Scientist: The binder covers a surface of strands, loops and a helix on a HicB-like antitoxin domain from candidate-phyla bacteria.

The target is MKKTGTAHKIYNYIAIFDPAEEGGFNVSFPAFPGCVTFGKTFEEAKGKAREVLGLWLEELFARRERIPMRKSRPIIDEVEVTVRTR

The starting 80-residue minibinder is DLLEAFQEAVFQNRDPEAFGRVILSEFIELFRERAREGKLSAEEVRQTRLQLRVMAKFYAKAFGDDEELERFEELLDELQ

Predicted complex (target, then binder):
Amino acid sequence: MKKTGTAHKIYNYIAIFDPAEEGGFNVSFPAFPGCVTFGKTFEEAKGKAREVLGLWLEELFARRERIPMRKSRPIIDEVEVTVRTR
Amino acid sequence: DLLEAFQEAVFQNRDPEAFGRVILSEFIELFRERAREGKLSAEEVRQTRLQLRVMAKFYAKAFGDDEELERFEELLDELQ
């Protein structure tokens, strides 16, 4: 039994899980403005994040659009500064 | 602007069935109106169509059937 013409690639993108005031998590992807969802728990939000990102990438493939790619993972950290405001 | 408004609606709406049934339809019609009026750049049309098509598929479980999803996709493609 052969499968031909089908390729599967693994894609990794940063997702932001932002706690919502009423509970749950707002999900967004910096690489894909507008690719958003919401989950009532962190586990639900993770599942929905996978689903919506998958649909987003499939749509880009169907439209033959360029998909943002990174050669290495970014480093996310906090930088503290003090500035004069007046 | 339309992209940001839709994103905020997603974050504030906790009922996927109500969102898919009513709110998504309203955004699709608003997108079509602005595109017909020439108020959206070509890039805005491309990005907004992408977002709305993905969201229609994502919320399809809140829709009645596959024909409604296909109707939304046709409405989004008419402006291409």

Colleague: All structures and outcomes here are computed, judged at the modelled interface rather than measured. Each mutant is compared with its parent, the best design so far.

Scientist: For binding, is the mutant with binder mutations L50E and F58D an upgrade or a downgrade?

Colleague: A large predicted downgrade, with no reliable pose. Both positions lie on binder helix 3. L50 rests on target W56, E59 and L60, and F58 on target T37, K48, E51, V52 and L55. Burying acids against these partly greasy, partly acidic patches is probably costly.

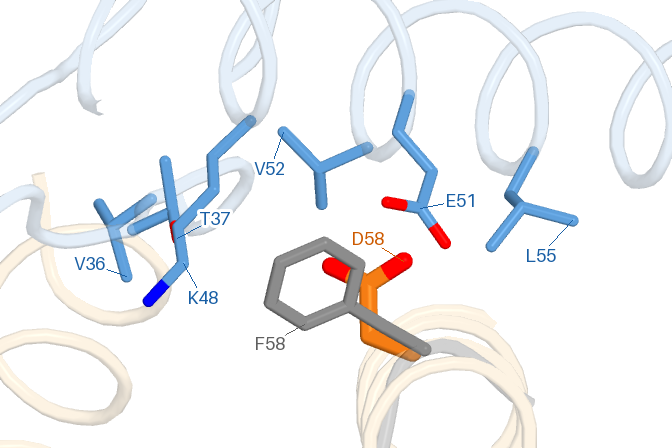
F58D overlaid on the parent's pose near target T37, E51 and L55, with the old side chain gray, the new orange and target residues blue. Each close-up shows one of several predicted models, with close polar atoms joined by dashes; only those that persist from model to model count as bonds in the text.

Scientist: Would you expect Q47E with F58N to destabilise the complex?

Colleague: Yes, likely severely; the binder cannot be placed with confidence. Q47, on helix 3, hydrogen-bonds to the target's P33 backbone, and glutamate lacks its amide donor. Asparagine also offers less surface than F58. Either could matter.

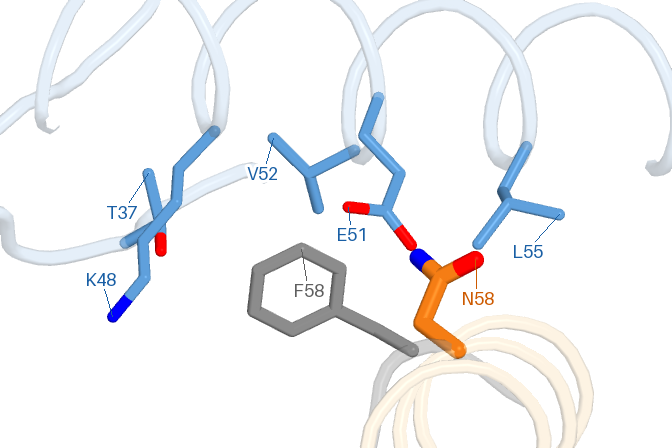
F58N overlaid on the parent's pose near target T37, V52 and L55.

Scientist: How does V54Y with F58W compare with the parent?

Colleague: It probably underperforms badly, with no dependable pose. Binder V54 nestles against target L55, W56 and E59, one turn from F58, so enlarging both may crowd the interface.

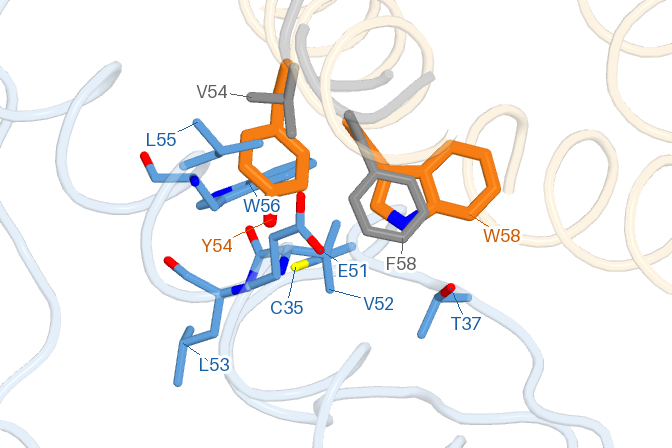
V54Y and F58W overlaid on the parent's pose near target V52, L55 and W56.

Scientist: Should I prioritize L50N with R53A?

Colleague: No, predicted binding falls sharply and the docking becomes uncertain. The pair gives up leucine's nonpolar surface and binder R53's salt bridge to target E59.

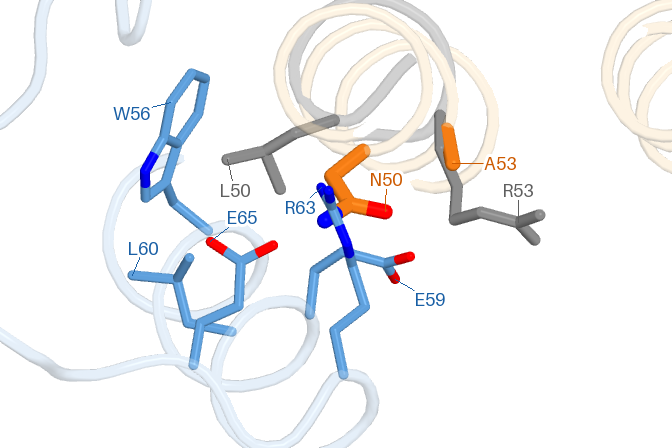
L50N and R53A overlaid on the parent's pose near target W56, E59 and L60.

Scientist: Is Q7F with Q47W an upgrade or a downgrade?

Colleague: A steep predicted downgrade, without a trustworthy pose. Q7, on binder helix 1, touches target V36. Two bulky rings may fit poorly here, and Q47's amide is gone.

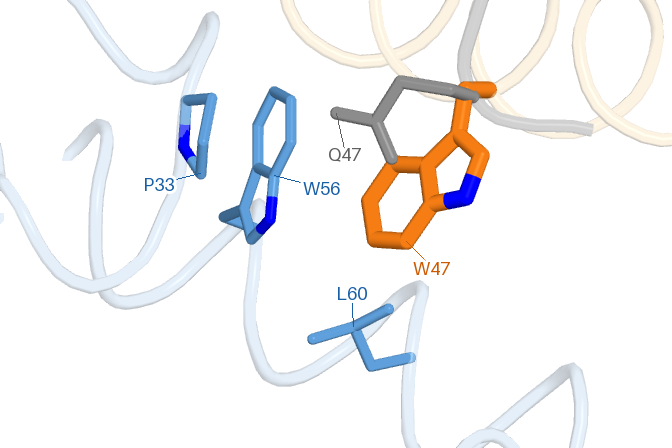
Q47W beside target P33, W56 and L60.

Scientist: Would Q47M with F58K destabilise the complex?

Colleague: Yes, likely greatly, and no clear pose emerges. Methionine cannot donate Q47's hydrogen bond, while lysine swaps a flat ring for a flexible, charged chain near target V52 and L55.

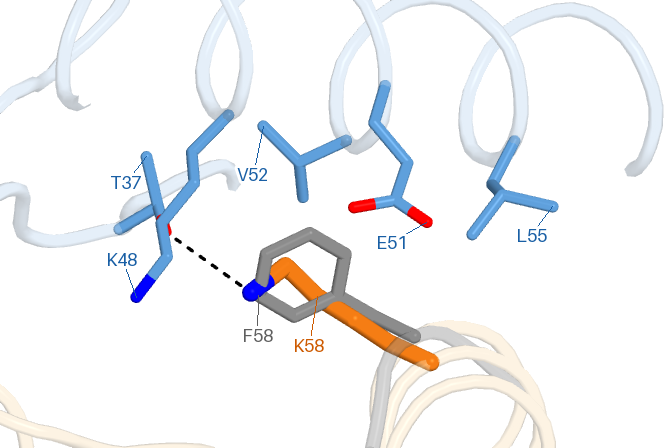
F58K beside target K48, V52 and L55.

Scientist: How does Q7Y with F11K compare?

Colleague: It probably does far worse, with its placement unresolved. Binder F11, on helix 1, covers target strand residues N26, V27 and V36. Lysine plausibly suits those valines poorly, though the tyrosine may contribute.

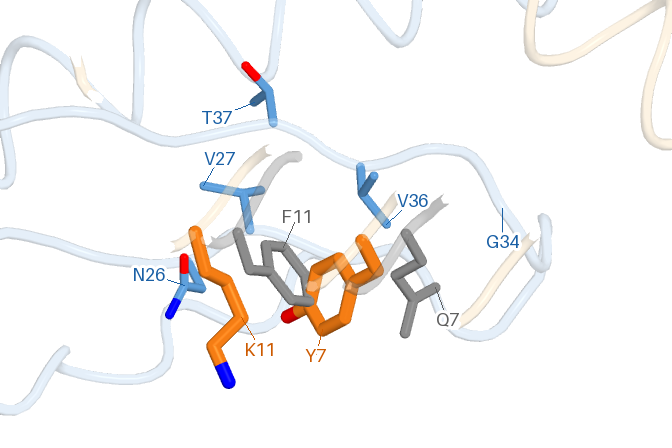
Q7Y and F11K beside target N26, V27 and V36.

Scientist: Should I prioritize F58H?

Colleague: Yes, predicted binding rises, and this becomes the parent. Histidine keeps a ring against target K48, E51 and V52 and adds a hydrogen bond to T37. That apparently outweighs losing contact with L55 and the salt bridge from binder R14 to target E22.

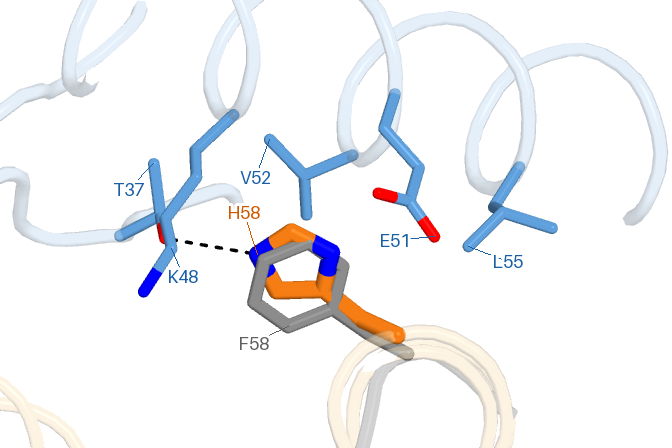
F58H beside target T37, K48, E51 and V52.

Scientist: Is Q7E with Q51M an upgrade or a downgrade?

Colleague: A predicted upgrade, so both carry forward. E7 keeps its contact with target V36 and hydrogen-bonds to the G34 backbone. On helix 3, M51 gives up glutamine's bond to G34 but still lies against G34 and W56. Binder L3 and M55 also gain contacts with target P33 and C35, respectively. The loop seems better enclosed, though neither mutation can take sole credit.

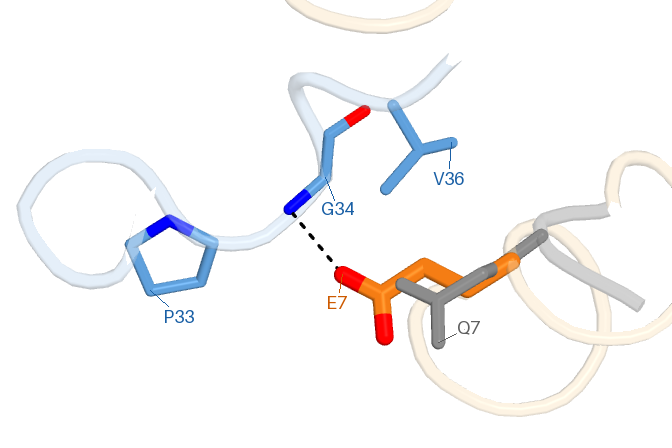
Q7E beside target P33, G34 and V36.

Scientist: Would M55A with H58F destabilise the complex?

Colleague: No, stability likely stays about the same, and the parent is kept. Alanine loses methionine's contacts with target C35 and V52. Phenylalanine trades the T37 hydrogen bond for renewed packing on L55. Those changes may offset one another.

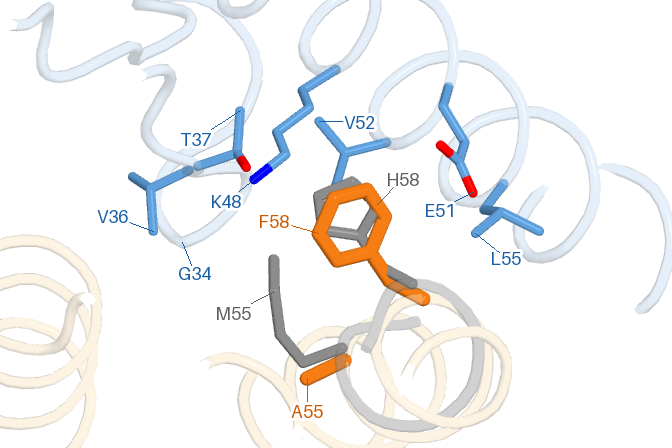
M55A and H58F beside target T37, V52 and L55.

Scientist: How does Q47N compare?

Colleague: It probably falls far below the parent. Asparagine is one carbon shorter and loses the hydrogen bond to the target's P33 backbone, suggesting that reach matters. Added contacts from binder R46 and L50 to target R63 do not compensate.

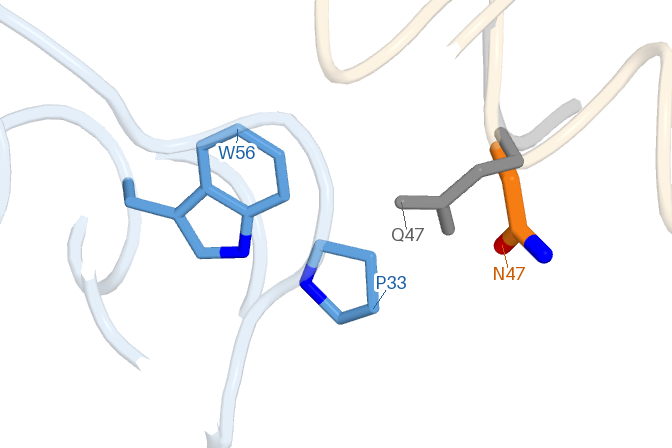
Q47N beside target P33 and W56.

Scientist: Should I prioritize F11N with R14I?

Colleague: No, predicted binding drops steeply. Binder N11 touches only target N26, leaving V27 and V36. In the binder's loop, I14 still meets target F38 but cannot form a salt bridge to E22. Binder M55 also loses C35 and V52, so the cost may be spread widely.

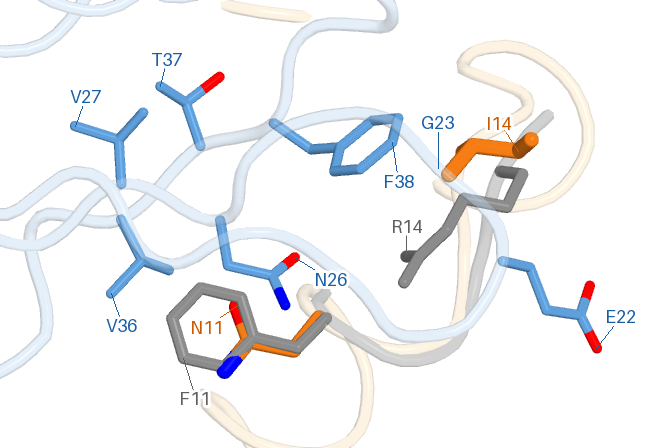
F11N and R14I beside target E22, N26, V36 and F38.

Scientist: Is E7F with R49E an upgrade or a downgrade?

Colleague: A predicted downgrade. F7 still touches target G34 and V36 but cannot hydrogen-bond, and binder L3 and M55 lose contacts with that loop. On helix 3, E49 only grazes target R63, as arginine did. The weakened hold on the loop is the likelier cause.

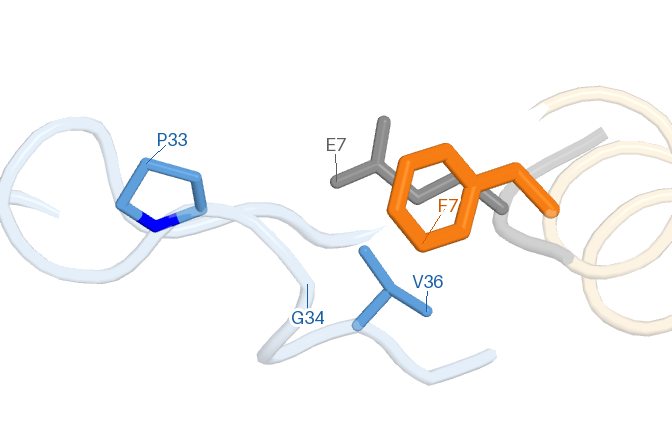
E7F beside target P33, G34 and V36.

Scientist: Would L3V destabilise the complex?

Colleague: No, stability is likely about unchanged, so the parent stays. At the start of helix 1, valine keeps target P33 but loses G34, apparently a dispensable contact.

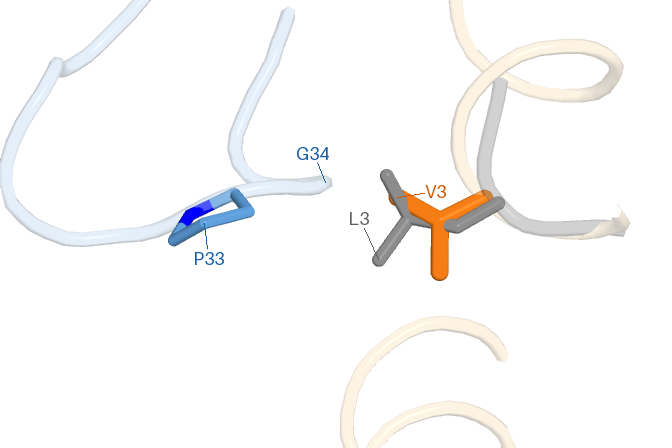
L3V beside target P33 and G34.

Scientist: How does L30E with R49D compare?

Colleague: It probably outperforms the parent, and replaces it. D49 forms a salt bridge with target R63, which binder R46 and L50 now also contact, while binder R53 loses target E59. Position 30, on helix 2, makes no lasting target contact either way. The new bridge is a plausible cause, but the mutations are not tested separately.

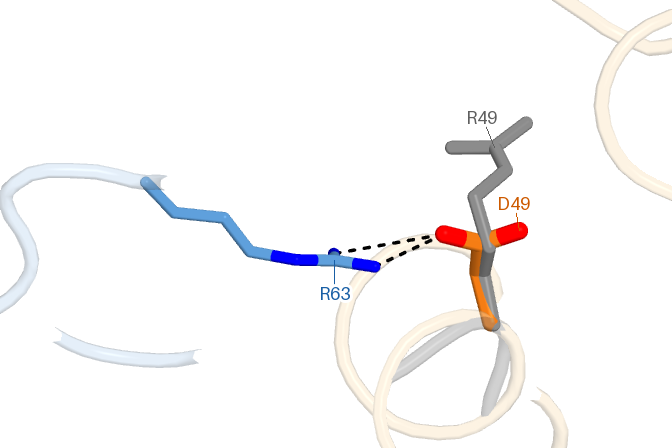
R49D beside target R63.

Scientist: Should I prioritize L50I with E70R?

Colleague: No particular reason; predicted binding is about level, and the parent remains. Isoleucine keeps target W56, E59 and R63 but loses L60, so a similarly sized hydrophobe seems adequate. Position 70, on helix 4, has no consistent target contact before or after.

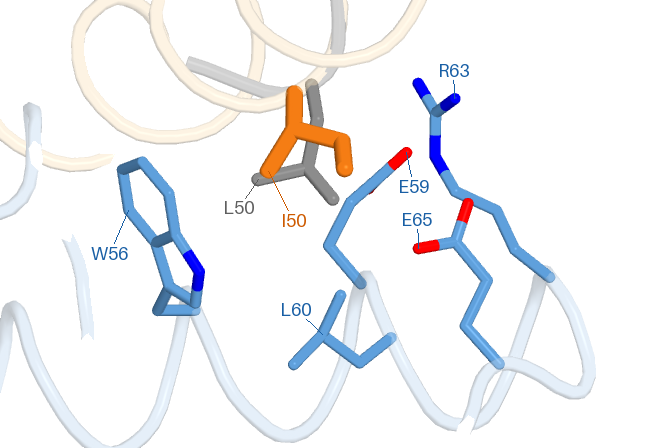
L50I beside target W56, E59, L60 and R63.

Scientist: Is V54G with K61F an upgrade or a downgrade?

Colleague: A major predicted downgrade, with no convincing pose. Glycine removes the side chain facing target L55 and W56 and may loosen helix 3. Phenylalanine cannot make binder K61's salt bridge to target E51.

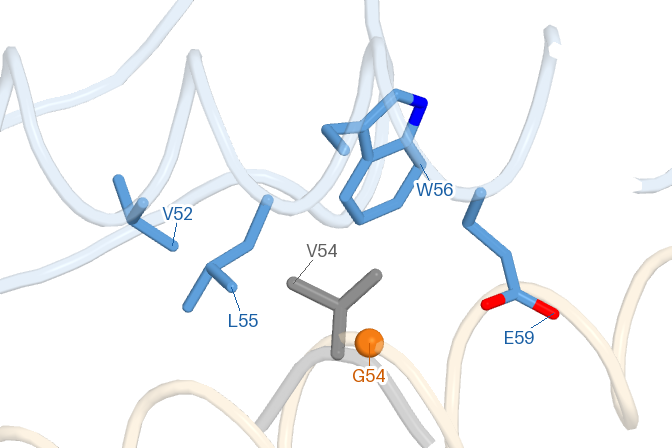
V54G overlaid on the parent's pose near target L55, W56 and E59.

Scientist: Would L50A destabilise the complex?

Colleague: Yes, it is likely destabilised. Alanine touches only target R63, leaving W56, E59 and L60, and binder R46 loses its backbone hydrogen bond to R63. This single mutation suggests that position 50 needs nonpolar bulk.

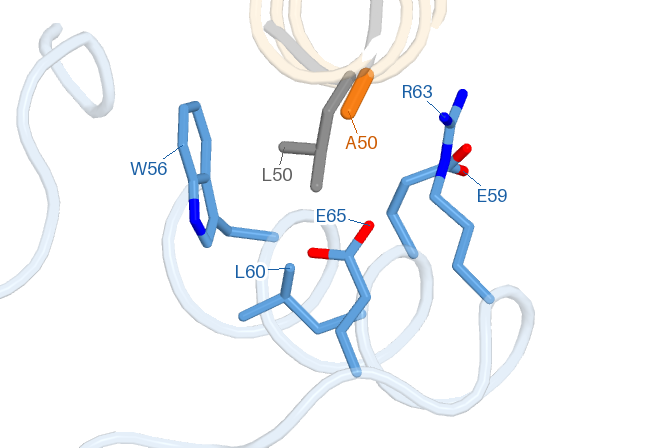
L50A beside target W56, E59, L60 and R63.

Scientist: Which design comes out best overall?

Colleague: The one carrying Q7E, L30E, R49D, Q51M and F58H. It has a confidently modelled interface and is predicted to bind far better than the start.

Its sequence is DLLEAFEEAVFQNRDPEAFGRVILSEFIEEFRERAREGKLSAEEVRQTDLMLRVMAKHYAKAFGDDEELERFEELLDELQ

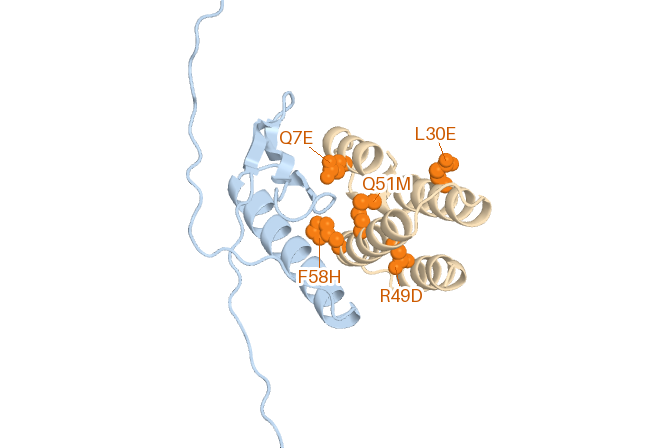
The final complex, with the target pale blue, the binder pale orange and side chains differing from the start as orange spheres.

Scientist: What does this target want from a binder?

Colleague: The predictions favor a nonpolar core on helix 3: leucine or isoleucine at 50, compact V54 and M51, all against target W56. On helix 1, they favor V10 and F11 covering the strand around target V36. Position 58 suits a modest ring, with histidine able to hydrogen-bond to target T37.

Around that core, the favored polar residues are E7 for the target's G34 backbone, D49 for R63, and R46, K57 and K61 for target E65, E59 and E51, respectively. Glutamine is worth keeping at 47, although its P33 bond is not evident in the final model.

The predictions argue against shortening Q47 or L50. On the weaker evidence of paired mutations, they also disfavor charges at 11, 50 or 58, large rings at 7 or 47, and either glycine or tyrosine at 54.